# Mutating a minibinder against an ESX-1 secretion-associated protein

The target was an ESX-1 secretion-associated protein from Micromonospora.

Target sequence: MVSEFSMNTGKLGELASEMSGTAESLRSGVLPTIEYLRLPSGAAPAFDAGFSAAYDEMHETTTQAVSALAAALGEVAQGLGRVVQHYQTMEQRHGQSFDTALD

Starting binder: SEVEALIKAAVAKLEELNEALVEAVASGDSEEAKKLLKEIKKFLKSPISKLAKSLEKKLEDAFEESGLDPEDEEEPLSIFDDFEKYNAKAFS

In silico complex, binder last:
């Protein structure tokens, strides 16, 4: 059975890695795919002027939303990393203290 | 991971919708092109929101399982709260 302390820091560390990897997947996979979706400049001359504007808005809104999510996940992953490091330091002190005291 | 699978499925569907959009534009089918444009925008917004919410819940669950009180944690949950506001604004 994994101790409660050990399981706590392990799951947070795994989640930090998952969030960091997710942010990278958004930047390296999803954003380039969205950029690839750009309508060729001559592709919509047969449609009204509003179509090109709607396409540009969709592209811009979607790009911004994915970028914002990737940035937020990166920030959370970094914050989680600091928490994990803090609790790993405390676990070392508590583990040493606990084993020594053995109460 | 579950998150990576969700992203891959979203990208694959997005590529499929875009190919249909390009075909509709090339055919001059403006009704289909406008419909597909709406579908692409709606599709991307929804999976992004679901992904963010899924990770948010995983974070909350991880703190609860760890015995860490979300009320006592500081920086990661503060960033998480800011992320929720940011996420809501980005997808509104």

All structures, and all verdicts on whether a mutation strengthened, weakened or maintained binding, were computed rather than measured.

## Round 1

A24E, I48K and I79L were made together. Ala24 had grazed target Phe47, Ile48 had touched Val66, and Ile79 had rested on Glu75 and Val76. The combination was predicted to be severely damaging. No reliable complex emerged, possibly because new charges faced nonpolar surfaces.

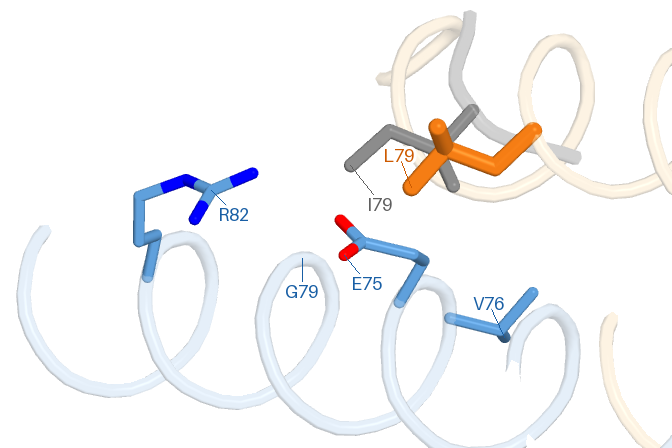
I79L is shown with target Glu75, Val76, Gly79 and Arg82 (old side chain gray, new orange, target blue). These views use one predicted model apiece and draw its polar contacts as dashes; the discussion ignores those that don't recur across predictions.

## Round 2

K34N replaced a lysine that touched target Phe51 and formed a salt bridge with Asp48. It was predicted to be tolerated, and the starting design remained the current lead. Asn34 kept only the Phe51 contact, suggesting that the bridge was dispensable.

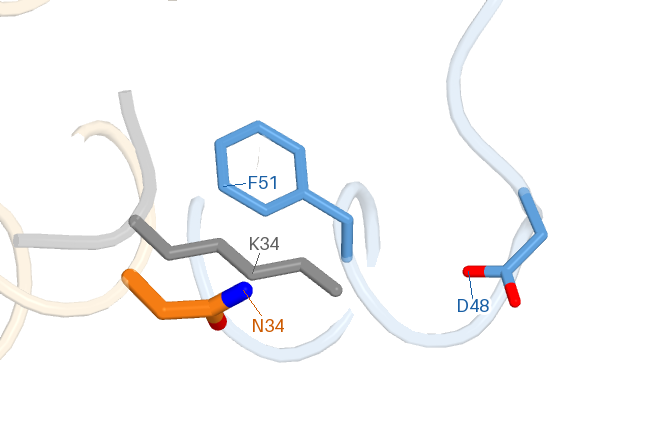
K34N is shown with target Asp48 and Phe51.

## Round 3

S30G and F80L accompanied K34N. Ser30 had rested on target Phe47, Phe80 had skimmed Val76, and Lys34 had engaged Asp48 and Phe51. Far superior by the score, this variant became the current lead.

Leu80 settled against target Val76, Gly30 only grazed Phe47, and Asn34 retained Phe51. Binder Ala62 and Leu68 also reached target Leu12 and Thr9. Since K34N alone was neutral, the gain probably involved the other mutations, whose smaller residues may have improved the seating of the helices.

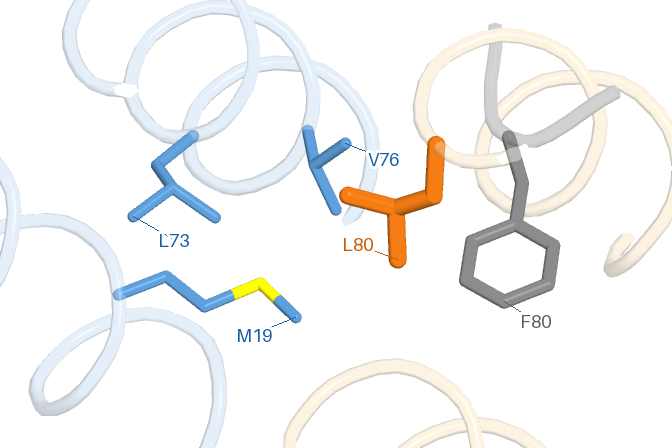
F80L is shown with target Met19, Leu73 and Val76, the old binder superimposed on the new pose.

## Round 4

K41L, I79T, F83I and F91Y came next. Lys41 had grazed target Met58; Ile79 had covered Ala72, Glu75 and Val76; Phe83, Ala68 and Leu69; and Phe91, Thr61 and Ala65. The result scored as far inferior. Leu41 met target Met58 and Tyr91 hydrogen-bonded to Thr62, but Thr79 lost Glu75, Ile83 lost Ala68, and Tyr91 lost Ala65. Poorer nonpolar coverage by the binder's third helix probably outweighed the gains.

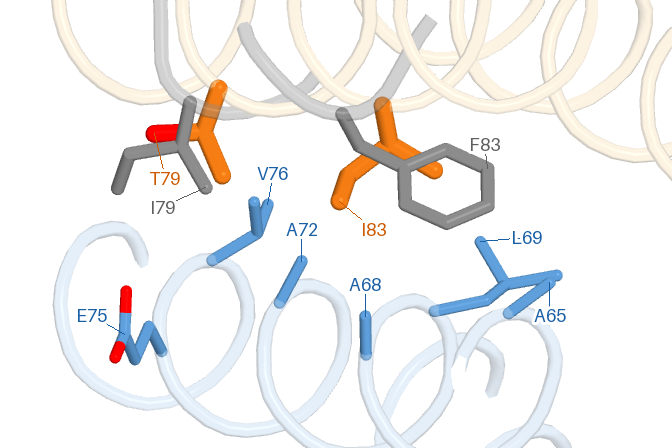
I79T and F83I are shown with target Ala68, Leu69, Ala72, Glu75 and Val76.

## Round 5

V25L, E65D and Y86F altered residues touching, respectively, target Phe51, Lys11, and Ala65 with Ala68. The predicted effect was neutral, and none was retained. These conservative replacements preserved those contacts, while Leu25 added target Ala44 and Phe86 added Gln64 without evident benefit.

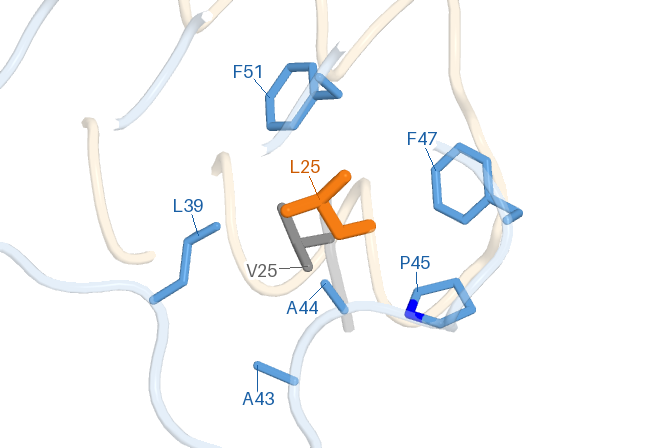
V25L is shown with target Ala44, Phe47 and Phe51.

## Round 6

V3M, L21F and N34Y enlarged residues lying against target Thr22, Tyr55 and Phe51, respectively. The variant was inferior by the score. Met3 shifted to target Glu18, Phe21 added Leu39 and Phe51, and Tyr34 hydrogen-bonded to Asp48. However, distant binder Ser66 lost its backbone hydrogen bond to target Asn8, suggesting that added bulk displaced the binder.

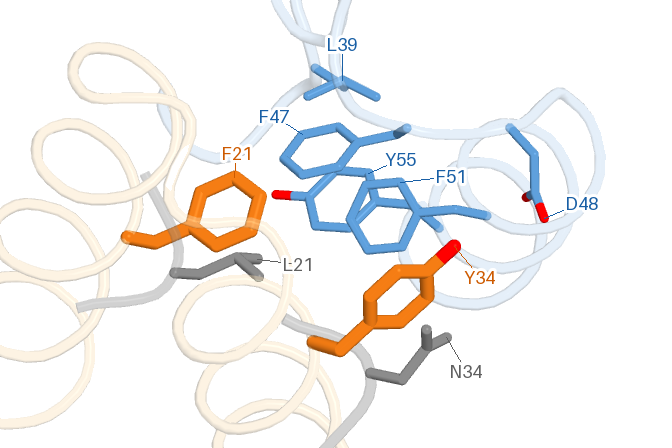
L21F and N34Y are shown with target Leu39, Asp48, Phe51 and Tyr55.

## Round 7

V11F, N18L and A33M were combined. Val11 had brushed target Val30 and Thr33, Asn18 had touched Leu37, and Ala33 had met Phe47 and Phe51. The set was predicted to be damaging. Phe11 reached target Val66 and Leu18 reached Met58, but binder Asn34 and Leu37 lost target Phe51 and Tyr55, perhaps through crowding.

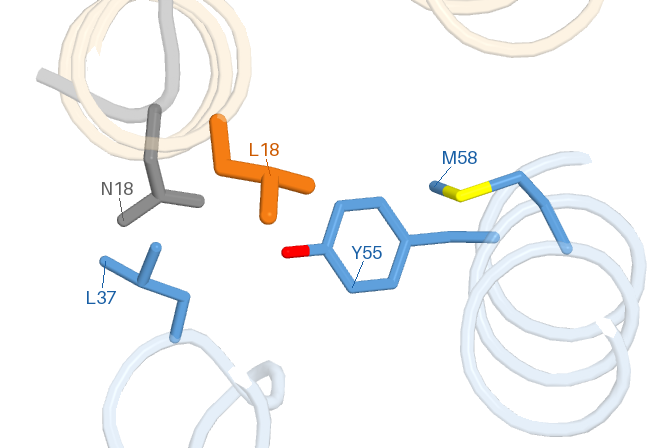
N18L is shown with target Leu37, Tyr55 and Met58.

## Round 8

V3F replaced a valine resting on target Thr22. It was predicted to be tolerated, leaving the current lead unchanged. Phe3 moved to target Glu18 while binder Ile7 gained target Leu26 and Val30, apparently an even exchange.

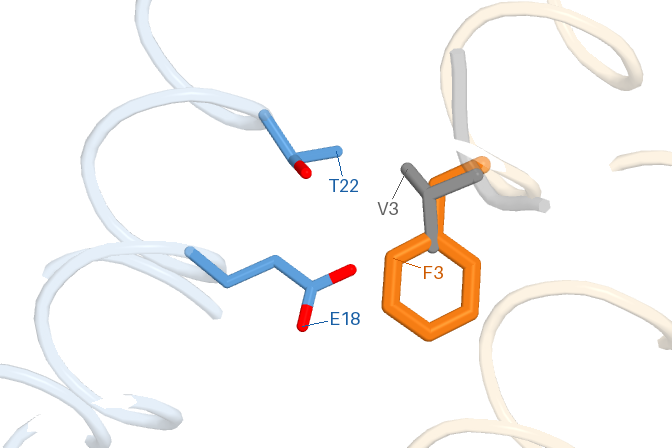
V3F is shown with target Glu18 and Thr22.

## Round 9

I48V shortened a side chain in light contact with target Ala65, Val66 and Leu69. It scored as inferior. Val48 grazed only Leu69, and binder Ala62, Ser66 and Leu68 lost contacts near the target's N-terminus. Isoleucine's extra carbon may therefore have helped position the second helix.

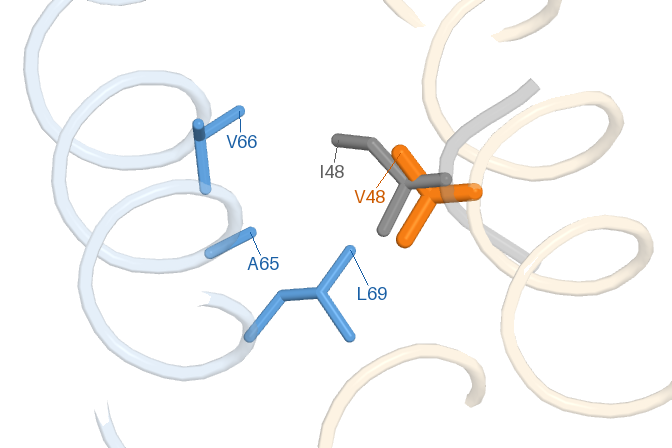
I48V is shown with target Ala65, Val66 and Leu69.

## Round 10

L55I, S66K and I79N followed. Leu55 had touched target Met19 and Leu73; Ser66, Asn8 and Leu12; and Ile79, Ala72, Glu75 and Val76. Severe damage was predicted. The binder could not be placed reliably, perhaps partly because asparagine suited Ile79's largely nonpolar site poorly.

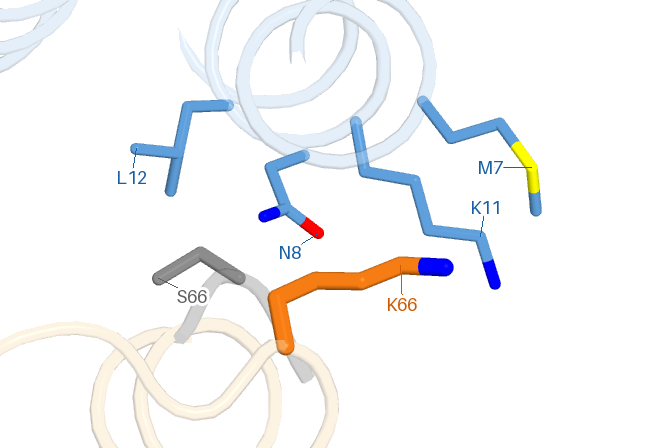
S66K is shown with target Met7, Asn8, Lys11 and Leu12.

## Round 11

N18W, L21F and F83S changed residues contacting, respectively, target Leu37, Tyr55, and Ala68 with Leu69. This design was far inferior by the score. No dependable structure resulted; crowding on the first helix and lost packing on the third were plausible causes.

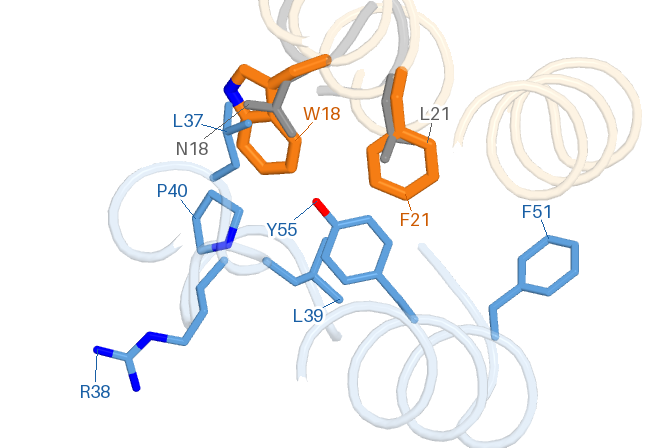
N18W and L21F are shown with target Leu37, Leu39, Phe51 and Tyr55.

## Round 12

E65R, S66F, I79L and A90N were tested. Glu65 had paired with target Lys11, Ser66 had met Asn8 and Leu12, Ile79 had covered the Val76 patch, and Ala90 had grazed Thr61. Together they were predicted to be highly damaging. The binding mode became uncertain, with repulsion between binder Arg65 and target Lys11 one possible contributor.

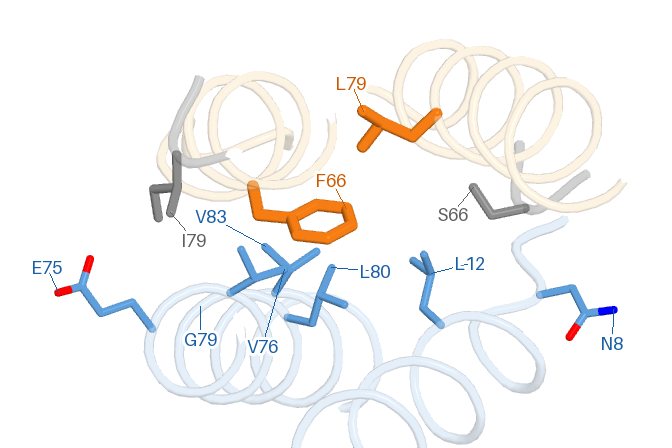
S66F and I79L, superimposed on the earlier pose, are shown with target Asn8, Leu12, Glu75 and Val76.

## Round 13

The mutations were L37P, L44Q, A62F and L68Q. Binder Leu37 had nestled among target Phe51, Ala54, Tyr55 and Met58. Leu44 had touched target Thr62; Ala62, Lys11 and Leu12; and Leu68, Met7, Thr9, Leu12 and Tyr87. The variant scored as greatly inferior. No credible complex was obtained, and proline, which lacks a backbone amide hydrogen, may have broken the second helix.

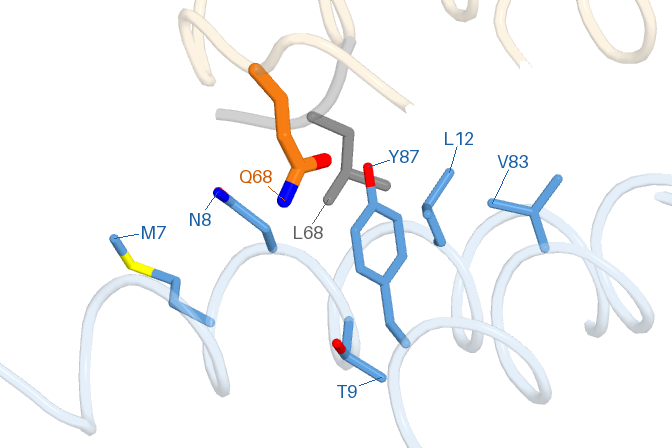
L68Q is shown with target Met7, Thr9, Leu12 and Tyr87.

## Round 14

E15D, K58L and A90Q were introduced. Glu15 and Ala90 had skimmed target Thr33 and Thr61, while Lys58 had touched Leu15 and paired with Glu18. The trio was predicted to be damaging. Gln90 hydrogen-bonded to target Gln64, but Asp15 had no persistent partner and Leu58 kept only Leu15. The lost salt bridge may have mattered.

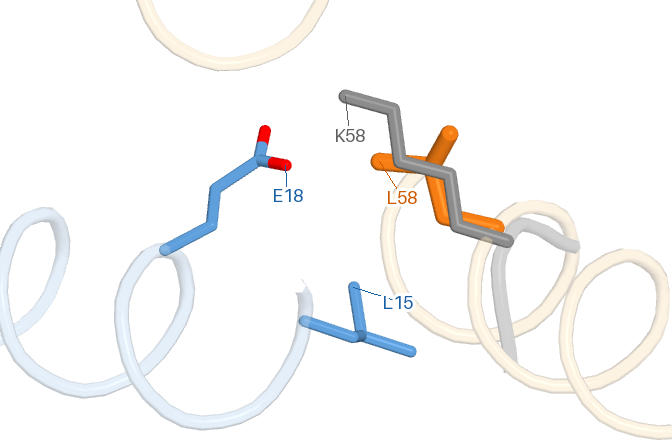
K58L is shown with target Leu15 and Glu18.

## Round 15

L59V, F63L, E65R and S66D clustered on the second helix. Leu59 and Phe63 had shared target Leu80 and touched Leu15 and Leu12, respectively; Glu65 had paired with Lys11, and Ser66 with Asn8. The outcome was inferior by the score. Asp66 kept a backbone hydrogen bond to target Asn8, but Val59 and Leu63 lost Leu80, and Arg65 approached positively charged Lys11. Both looser packing and repulsion probably contributed.

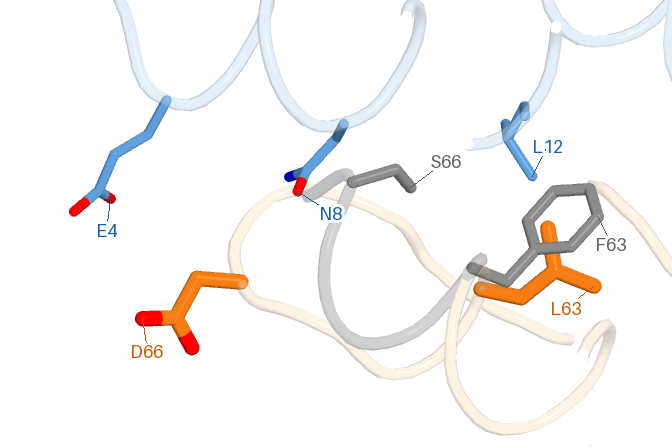
S66D and F63L are shown with target Glu4, Asn8 and Leu12, the old binder superimposed on the new pose.

## Round 16

K41V, L44T and S66W affected residues beside, respectively, target Met58, Thr62, and Asn8 with Leu12. They were predicted to be strongly damaging. Val41 and Thr44 held those partners and Trp66 added target Lys11, but binder Lys58 and Ala62 lost packing. The bulky indole may have wedged the helices apart.

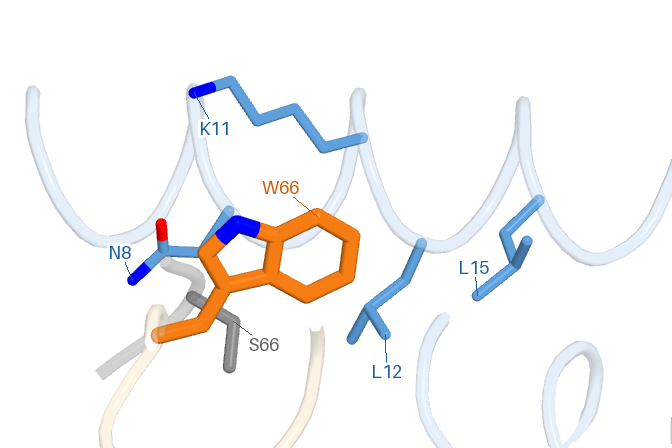
S66W is shown with target Asn8, Lys11, Leu12 and Leu15.

## Round 17

N18H replaced an asparagine touching target Leu37. Predicted to be advantageous, it entered the current lead. His18 kept that contact, added target Arg38 and Tyr55, and hydrogen-bonded to the tyrosine, while binder Leu21 and Val22 gained packing. The compact ring probably suited this site by providing both a flat surface and a polar nitrogen.

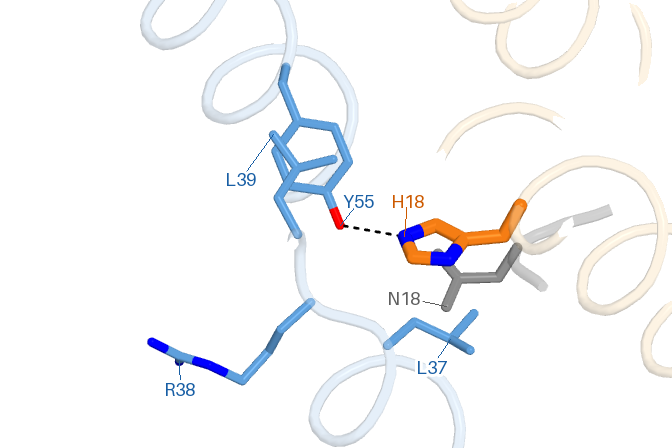
N18H is shown with target Leu37, Arg38, Leu39 and Tyr55.

## Round 18

E15D, I79F and F83Y were made together. Glu15 had brushed target Thr33 and Leu37; Ile79 had covered Ala72, Glu75 and Val76; and Phe83, Ala68 and Leu69. By the score, the variant was far inferior. Phe79 kept only target Val76, Tyr83 kept only Leu69, and binder His18 lost target Tyr55. The larger side chains may have tilted the binder.

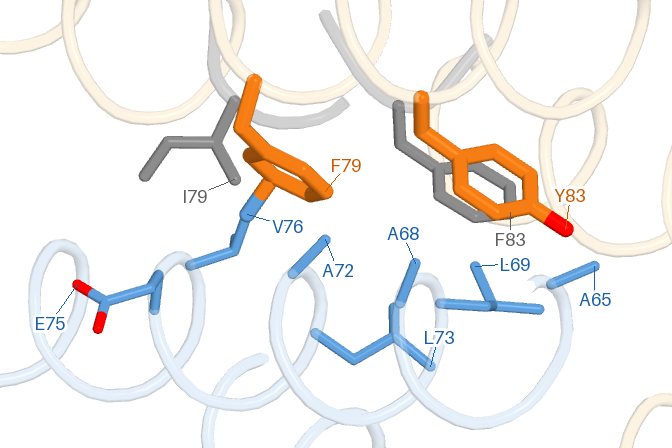
I79F and F83Y are shown with target Ala68, Leu69, Ala72, Glu75 and Val76.

## Round 19

L55F, L68A, E71D and P76L were combined. Leu55 had touched target Met19 and Leu73; Leu68, Met7, Thr9, Leu12 and Tyr87; and Pro76, Val76 and Leu80. Glu71 had lacked a lasting partner. The variant scored as superior and became the current lead.

Phe55 added target Leu15, Glu18 and Thr22, and Leu76 added Gly79. Ala68 retained only target Tyr87, Asp71 remained unengaged, and binder Glu65 lost its salt bridge. Broader packing probably outweighed these losses, although no mutation was tested alone.

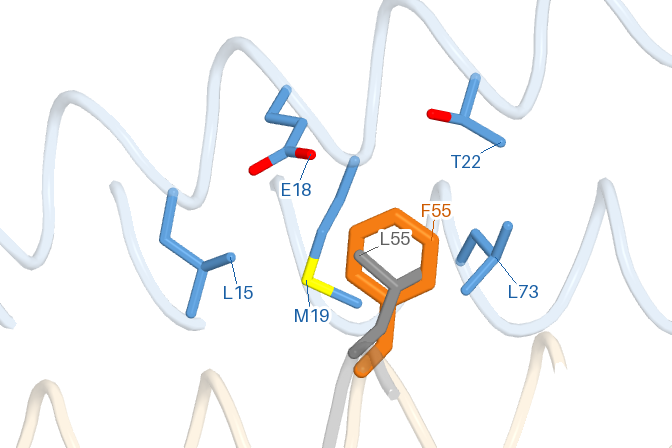
L55F is shown with target Leu15, Glu18, Met19, Thr22 and Leu73.

## The final design

The best design carried N18H, S30G, K34N, L55F, L68A, E71D, P76L and F80L. It scored as far superior to the start, with a confidently predicted interface.

Final sequence: SEVEALIKAAVAKLEELHEALVEAVASGDGEEANKLLKEIKKFLKSPISKLAKSFEKKLEDAFEESGADPDDEEELLSILDDFEKYNAKAFS

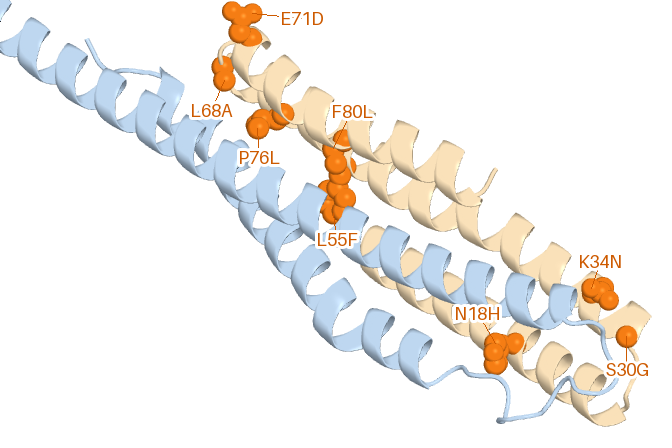
The final complex shows the target in pale blue, the binder in pale orange and mutated side chains as orange spheres.

## What the predictions favored

The predictions favored a long hydrophobic face fitted to the target's helices. Binder Leu21, Val25, Ala33 and Leu37 covered the aromatic patch of target Phe47, Phe51 and Tyr55. Binder Phe55, Leu59 and Phe63 covered target Leu12, Leu15, Met19, Leu73 and Leu80. Aliphatic Leu76, Ile79 and Leu80 and aromatic Phe83 on the binder followed the target helix from Ala68 to Leu80. Among polar binder residues, histidine at 18 gave the only gain traced to a single mutation, and Lys58's charge seemed useful, whereas Lys34's was expendable.

The predictions disfavored shortening binder Ile48. They also disfavored variants that replaced Ile79 or Phe83, enlarged Ser66, placed arginine at 65 or put proline at 37, although each of these came with other mutations. Added bulk was favored only when the rest of the interface stayed largely seated.